A helix-borne tyrosine, touched by both chains of the starting antibody, was the landmark of this site on a DUF3006 domain-containing protein from Tissierellales. Hydrophobic side chains followed it along the helix, while neighboring strands and a loop offered acidic ones.

Target: MIGIIDRIEENIAMIEIDGEMVPTEIHKLPKGVKEGDVLEEKNGKFKILPKKTKERKKYMDNLFKELSGQRDK

Starting antibody Fv: VH: EVQLVESGGGLVQPGGSLRLSCAASGFTVSKHIMTWVRQAPGKGLEWVSYIYGDDGSTYYADSVKGRFTISRDNSKNTLYLQMNSLRAEDTAVYYCARGTFYLNGLLSFVWGQGTLVTVSS VL: DIQMTQSPSSLSASVGDRVTITCQASQDIDTNLNWYQQKPGKAPKLLIYDASTLRTGVPSRFSGSGSGTDFTFTISSLQPEDIATYYCQQTGRARLTFGQGTKVEIK

Modelled complex:
């Protein structure tokens, strides 16, 4: 399963999986997780996917560059 | 449970103003692309506006630029659309939606049920 | 802006029929295309993203294919609950655009 960290509040991370928010205890996640990280879950174990996290950010950045000519600020 | 609930629609005269609200639960509004999309009666879907990022950068379709303002209140986890100088062609159901970049693509928006805005004399 | 052209505008089919809807983009959008289902009085519901990937929980009778400018959406065996209007949407440019929609009805 692939998830994206939406937010981290104290001991709980809210992970988005296919449009649903799944609360997960932070101690079950890899050290150093942060909001926006892409995770893979396999057999109850989570792994940060740094390449996919970076690719996702690049796609988002490129998309918003295209809107800069229409920005109202 | 992820949920979006729009409110504030109604009947308004041309040239008037209306403010739409979208209350979000189950996720953090400031961490997503939040959008307004509208659908005129019997017509297709039209993107209206985005707001995204910690700085709250805003984007608008040409048809509403200068008249509509998207905003959010992060303490209330709520998205807004301020609509000024309303015209008959702004008559539509207005949906708020959440955008998610899932892997290498834009996963669909989670959608509210919509709120009807009617601009008529 | 990228124009999205759907065909047909409407169709009627019998339960069990194969239904095919096409969508053409005015510029190359790779596979950055979504398919939505909208029932009367309801918000659109995402069925397919990235041209061919079914969203979790969507029945396997729905499928999508294509890349570049030409895309196809198929219902392999039409069911009564599939009566809806279907929209393609490009996500290859930040100014999102939708097709005009295809209304699917039962004969």
């Amino acid at each position: 399963m692939i998830g994206i960290i939406d937010r981290i509040e104290e001991n709980i991370a809210m992970i988005e999986i296919d449009g649903e928010m799944v609360p997960t205890e932070i101690h079950k996640l890899p050290k150093g997780v942060k909001e926006g990280d892409v995770l893979e879950e396999k057999n109850g174990k989570f792994k940060i996917l740094p390449k996919k996290t970076k690719e996702r950010k690049k796609y988002m950045d490129n998309l918003f560059k295209e809107l800069s000519g229409q920005r109202d600020k | 449970e992820v949920q979006l609930v729009e409110s504030g629609g109604g009947l308004v005269q041309p040239g008037g103003s209306l403010r739409l609200s979208c209350a979000a639960s189950g996720f953090t509004v400031s961490k997503h692309i939040m959008t307004w999309v509208r659908q005129a009666p019997g017509k297709g879907l039209e993107w209206v506006s985005y707001i995204y990022g910690d700085d709250g950068s805003t984007y608008y379709a040409d048809s509403v630029k200068g008249r509509f303002t998207i905003s959010r209140d992060n303490s209330k986890n709520t998205l807004y659309l301020q609509m000024n100088s309303l015209r008959a062609e702004d008559t539509a159901v207005y949906y708020c939606a959440r955008g998610t970049f899932y892997l290498n693509g834009l996963l669909s928006f989670v959608w509210g049920q919509g709120t009807l805005v009617t601009v008529s004399s | 802006d990228i124009q999205m052209t759907q065909s047909p505008s409407s169709l009627s089919a019998s339960v069990g029929d194969r239904v095919t809807i096409t969508c053409q983009a005015s510029q190359d959008i790779d596979t950055n295309l979504n398919w939505y289902q909208q029932k009367p009085g309801k918000a659109p519901k995402l069925l397919i993203y990235d041209a061919s990937t079914l969203r979790t929980g969507v029945p396997s009778r729905f499928s999508g294919s294509g890349s570049g400018t030409d895309f196809t959406f198929t219902i392999s065996s039409l069911q009564p609950e599939d009566i809806a209007t279907y929209y393609c949407q490009q996500t290859g440019r930040a100014r999102l655009t939708f097709g005009q929609g295809t209304k699917v009805e039962i004969k």

All structures and outcomes here came from computation, not experiment. Residues are numbered sequentially along each chain, and the incumbent is the best design so far.

## Mutant 1: CDR-H2, H3 and L3

The first mutant combined VH Gly53→Arg, Phe101→Ile and Leu106→Ile with VL Arg95→Ser. Gly53 had no steady contact, Phe101 lay against target Tyr59, Met60, Leu63 and Phe64, Leu106 grazed target Tyr59, and Arg95 rested on target Gln70.

The combination came out ahead in the prediction and became the incumbent. VH Arg53 formed a salt bridge with target Asp6, Ile101 traded target Phe64 for packing on Arg56, and Ile106 reached target Leu63. VL Ser95 held no steady contact. Charge pairing and a better helix fit may both have helped, but their shares could not be separated.

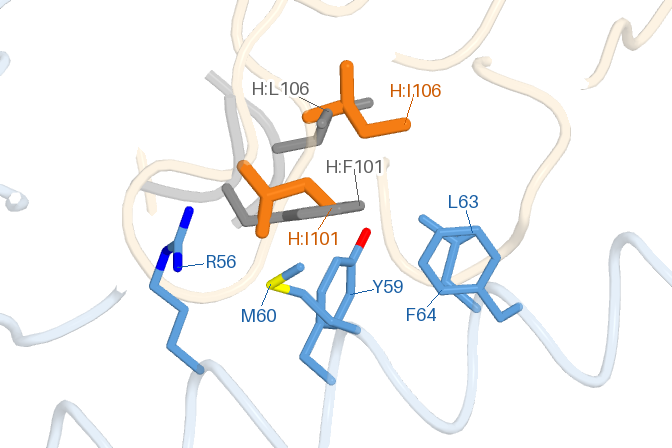
VH Phe101→Ile and Leu106→Ile beside target Arg56, Tyr59, Met60, Leu63 and Phe64, with old side chains gray, new ones orange and target residues blue. Each close-up shows one of several predicted models, with close polar atoms joined by dashes; the text goes by what most predictions agree on, which may be fewer bonds.

## Mutant 2: VL 55

VL Arg55→His changed a CDR-L2 residue that only brushed target Asp18.

It was computed to be unfavorable, with no reliable binding pose. Histidine is shorter and mostly neutral, so it may have given up a useful attraction to the acidic loop.

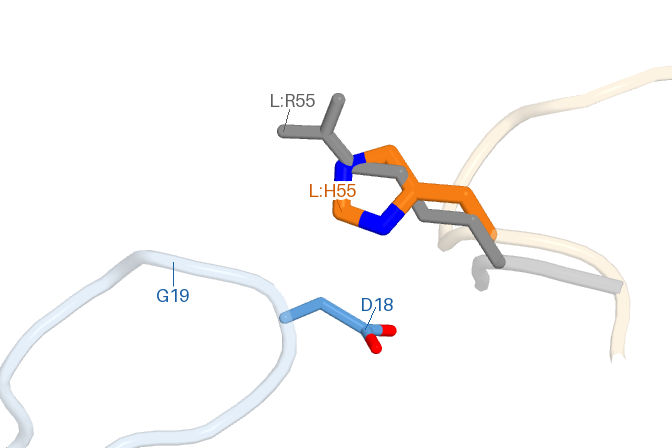
VL Arg55→His, overlaid on the earlier pose, near target Asp18 and Gly19.

## Mutant 3: VH 103

In CDR-H3, VH Leu103→Val shortened a side chain in only glancing contact with target Ile2, Ile4, Val38 and Arg56.

Valine came out ahead in the prediction and was carried forward. It packed against target Lys52 and Glu55, while VH Tyr102 gained target Ile17 and lost a hydrogen bond to the Ile2 backbone. VH Ile106 left target Leu63. The compact side chain probably let the loop settle more comfortably.

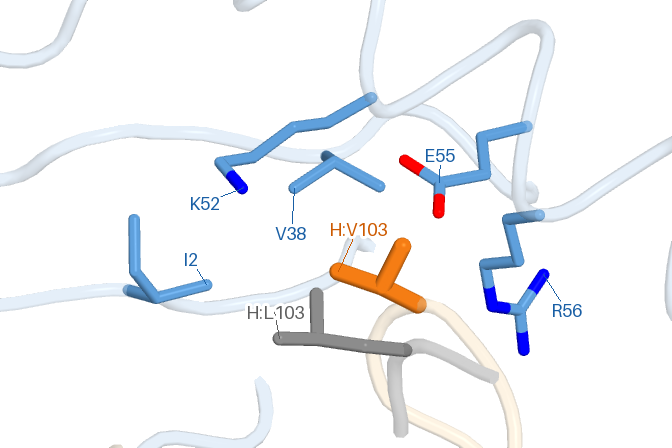
VH Leu103→Val among target Ile2, Val38, Lys52, Glu55 and Arg56.

## Mutant 4: CDR-H3 and L2

Next came VH Ile101→Asp, Tyr102→Glu and Phe109→Tyr, plus VL Thr56→Ser. Ile101 packed on target Tyr59 and Met60. Tyr102 lay against target Ile4, Glu16 and Ile17 and hydrogen-bonded to the Asp18–Gly19 backbone. Phe109 covered that same loop, and Thr56 hydrogen-bonded to target Asp18.

This mutant fell far behind in the prediction and had no dependable pose. Placing carboxylates against hydrophobic surface and near target Glu16 was a plausible cause, though no change was isolated.

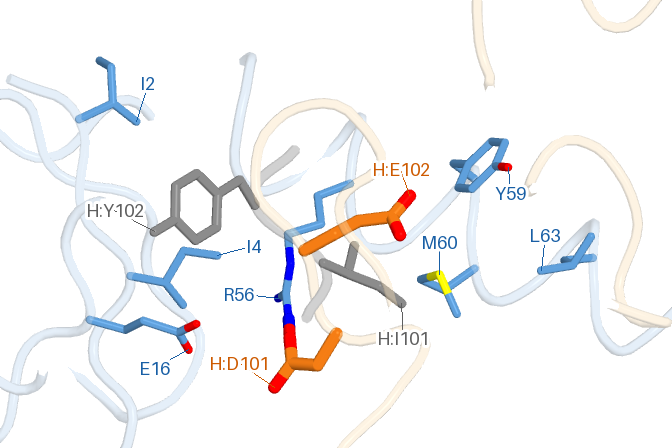
VH Tyr102→Glu and Ile101→Asp with target Ile4, Glu16, Arg56, Tyr59 and Met60.

## Mutant 5: CDR-H2, H3 and VL framework

VH Tyr52→Ser, Arg98→Phe and Ile101→Leu accompanied VL Tyr49→Phe. On the target, Tyr52 touched Phe64, Arg98 hydrogen-bonded to the Gly19 backbone, Ile101 sat on Tyr59 and Met60, and Tyr49 skimmed Asp18.

The set was computed to be strongly unfavorable, and its pose was uncertain. Lost helix packing or the removal of a positive charge beside the acidic loop could each have contributed.

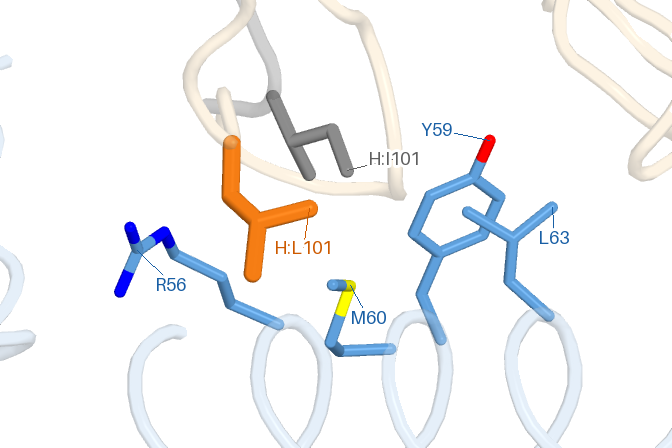
VH Ile101→Leu facing target Arg56, Tyr59, Met60 and Leu63.

## Mutant 6: VH 50

VH Tyr50→Thr replaced a CDR-H2 ring that rested on target Leu67.

This one change left the design far behind in the prediction, without a trustworthy pose. Threonine was probably too short to cover the leucine as the broad aromatic ring had.

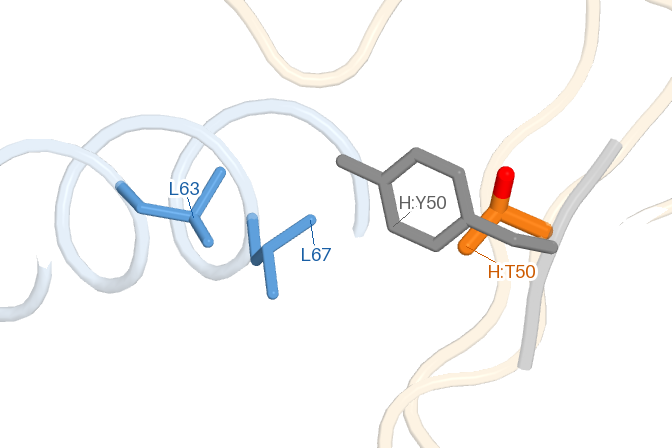
VH Tyr50→Thr, superimposed on the earlier pose, with target Leu63 and Leu67.

## Mutant 7: VH 59

Further along CDR-H2, VH Tyr59→Asn altered a residue lying against target Leu67 and Gln70.

The change was computed to be unfavorable. Asparagine still touched target Leu67 and hydrogen-bonded to Gln70, but VH Tyr60 and Lys65 lost their hold on that glutamine. An exposed hydrogen bond apparently could not replace the ring and its neighbors' contacts.

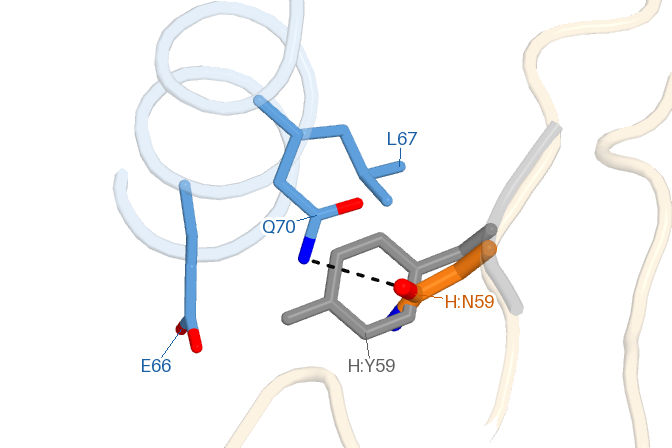
VH Tyr59→Asn next to target Glu66, Leu67 and Gln70.

## Mutant 8: VH 52

VH Tyr52→Met exchanged the ring touching target Phe64 for a flexible side chain.

The prediction was about level, so the incumbent stayed. Methionine packed on target Leu63 and Leu67 instead, suggesting that one hydrophobic contact could stand in for another here.

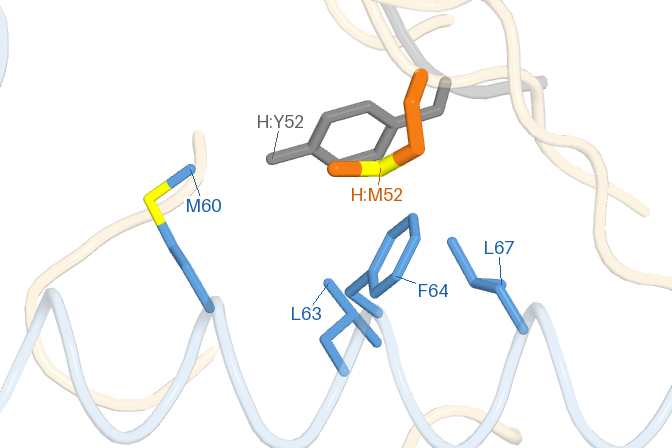
VH Tyr52→Met with target Met60, Leu63, Phe64 and Leu67.

## Mutant 9: VH 109

VH Phe109→Leu changed the CDR-H3 residue covering target Asp18 and Gly19.

It was computed to be roughly neutral and was not kept. Leucine retained target Gly19, and VL Arg55 gained a salt bridge to target Asp18 as VL Thr56 lost a hydrogen bond to it. Gains and losses seemed to cancel.

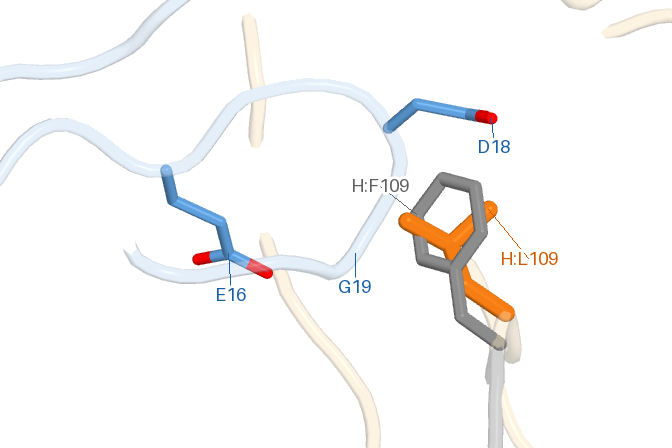
VH Phe109→Leu near target Glu16, Asp18 and Gly19.

## Mutant 10: CDR-H2, H3, L1 and L3

This mutant joined VH Tyr50→Arg and Thr100→Ser to VL Asn32→Pro and Ala94→Ser. Tyr50 covered target Leu67, Thr100 hydrogen-bonded to target Glu16, and Asn32 had no lasting contact. Ala94 packed on target Glu66 and bonded to it through its own backbone.

The prediction put it far behind, with no convincing pose. Losing VH Tyr50 was a reasonable suspect after mutant 6, although proline could also have distorted CDR-L1.

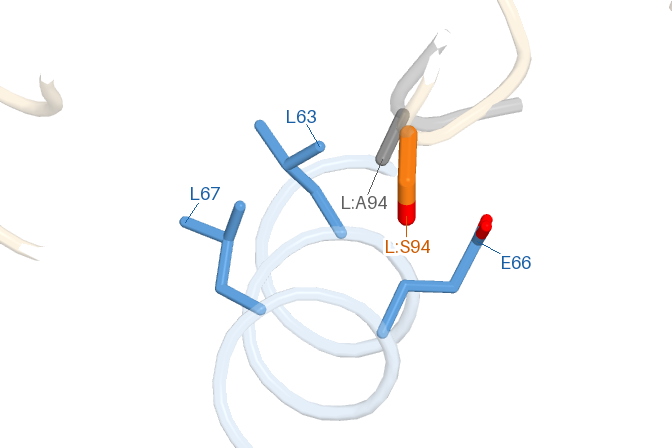
VL Ala94→Ser, placed on the earlier pose, beside target Leu63, Glu66 and Leu67.

## Mutant 11: CDR-H3, L3 and VL framework

VH Tyr102→Asp and Asn104→Ala came with VL Tyr49→Lys and Ala94→Phe. On the target, Tyr102 spanned Ile4 and Glu16 through Gly19, Asn104 touched Tyr59, Tyr49 lightly met Asp18, and Ala94 sat against Glu66.

Together they were computed to be highly unfavorable, and no clear pose emerged. As in mutant 4, an acid at VH 102 may have been repelled by target Glu16 and Asp18, but crowding from VL Phe94 was also possible.

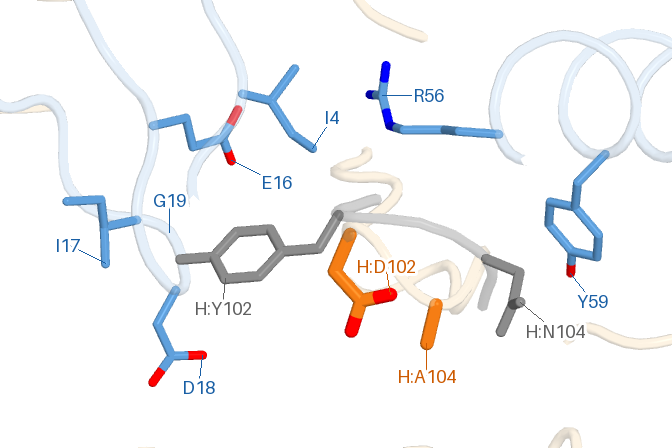
VH Tyr102→Asp and Asn104→Ala with target Ile4, Glu16, Asp18 and Tyr59.

## Mutant 12: VH 101

VH Ile101→Phe restored the starting residue where isoleucine packed on target Tyr59 and Met60 and made a backbone hydrogen bond to Arg56.

The reversion came out far behind in the prediction, lacking a reliable pose. Phenylalanine had been accommodated at the start, so the intervening changes may have left the loop dependent on isoleucine's compact, branched shape.

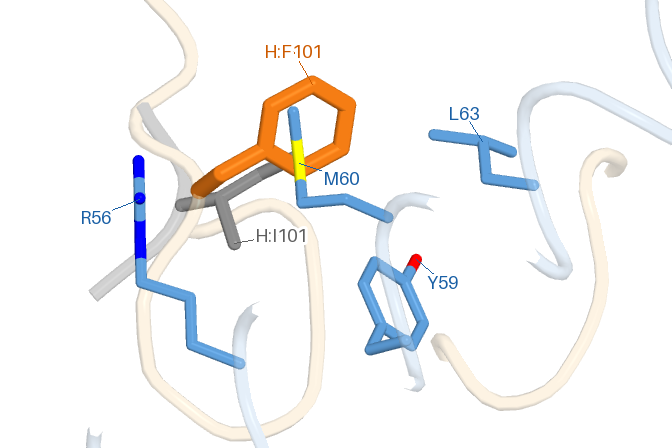
VH Ile101→Phe against target Arg56, Tyr59, Met60 and Leu63.

## Mutant 13: VH 32

In CDR-H1, VH His32→Tyr enlarged a residue that scarcely reached target Met21.

The change was computed to be favorable, giving a new incumbent. Tyrosine packed on the methionine, VH Arg98 gained a salt bridge to target Glu20, and VH Val103 reached target Val38. The longer ring and new charge pair probably outweighed VH Tyr102's lost contacts with target Glu16, Ile17 and Asp18, and VH Lys31's approach to the like-charged target Arg7.

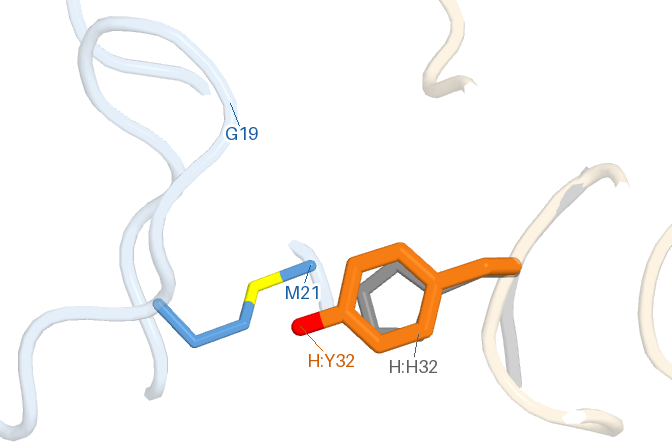
VH His32→Tyr beside target Gly19 and Met21.

## Mutant 14: VL 56

VL Thr56→Ser removed a methyl group from a residue whose side chain and backbone both hydrogen-bonded to target Asp18.

Serine finished about even in the prediction and was not adopted. Its backbone bond survived while the side-chain bond disappeared, suggesting that the latter contributed little.

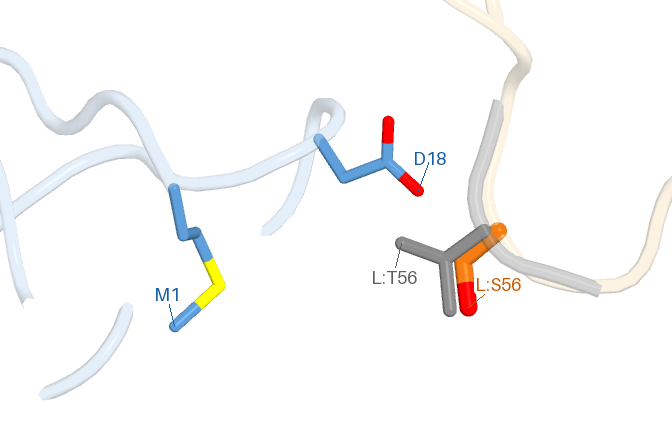
VL Thr56→Ser near target Met1 and Asp18.

## Mutant 15: VL 32

VL Asn32→Ser changed a CDR-L1 residue with no steady target contact.

This mutant came out ahead in the prediction and took over as incumbent. Serine made no stable contact either, so direct contacts did not explain the gain. Elsewhere, VH Ile106 regained target Leu63 and VH Lys31 moved away from target Arg7, hinting at an indirect effect.

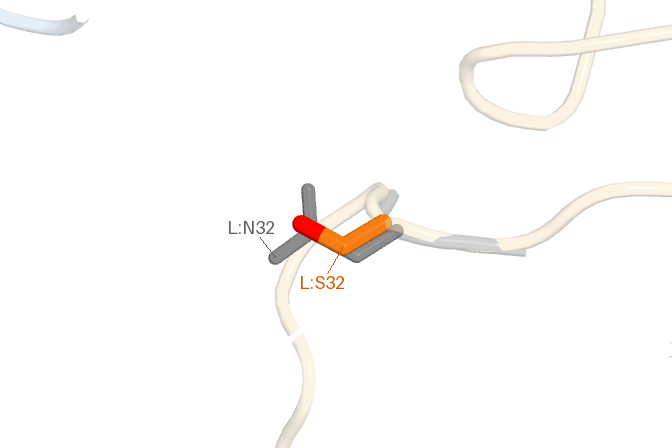
Close-up of VL Asn32→Ser.

## What the target wanted

The best design was mutant 15, far ahead of the start in the prediction and with a confidently modelled interface. It carried VH His32→Tyr, Gly53→Arg, Phe101→Ile, Leu103→Val and Leu106→Ile, plus VL Asn32→Ser and Arg95→Ser.

Final sequence: VH: EVQLVESGGGLVQPGGSLRLSCAASGFTVSKYIMTWVRQAPGKGLEWVSYIYRDDGSTYYADSVKGRFTISRDNSKNTLYLQMNSLRAEDTAVYYCARGTIYVNGILSFVWGQGTLVTVSS VL: DIQMTQSPSSLSASVGDRVTITCQASQDIDTSLNWYQQKPGKAPKLLIYDASTLRTGVPSRFSGSGSGTDFTFTISSLQPEDIATYYCQQTGRASLTFGQGTKVEIK

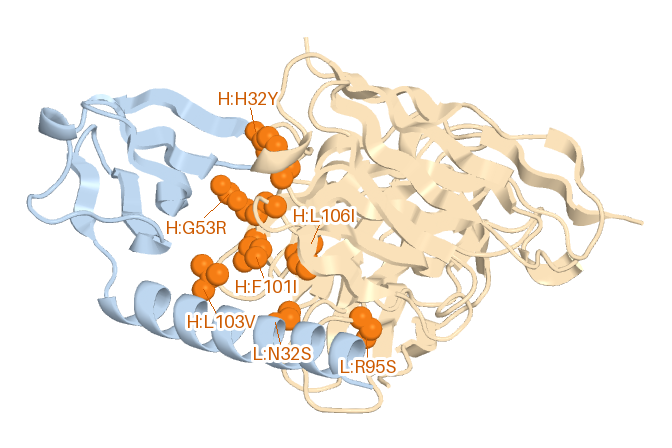
The final complex, with the target pale blue, the antibody pale orange and side chains differing from the start shown as orange spheres.

The predictions favored well-fitted hydrophobic cover along the target helix: isoleucine at VH 101 against target Tyr59 and Met60, and tyrosines at VH 50 and 59 over target Leu67. VH 52 accepted tyrosine or methionine. They also preferred a compact valine at VH 103, tyrosine at VH 32 against target Met21, and serine at VL 32.

Around the target's acidic residues, the favored design offered positive charges and hydrogen-bond donors: VH Arg53 for Asp6, VH Arg98 for Glu20, VH Thr100 for Glu16, and VL Tyr49 and Thr56 for Asp18. These were supported by modelled contacts rather than by isolated gains.

The predictions argued against small polar residues at VH 50 or 59, a return to phenylalanine at VH 101, and histidine at VL 55. Acids at VH 101 or 102 also looked best avoided, though they were only tried alongside other changes.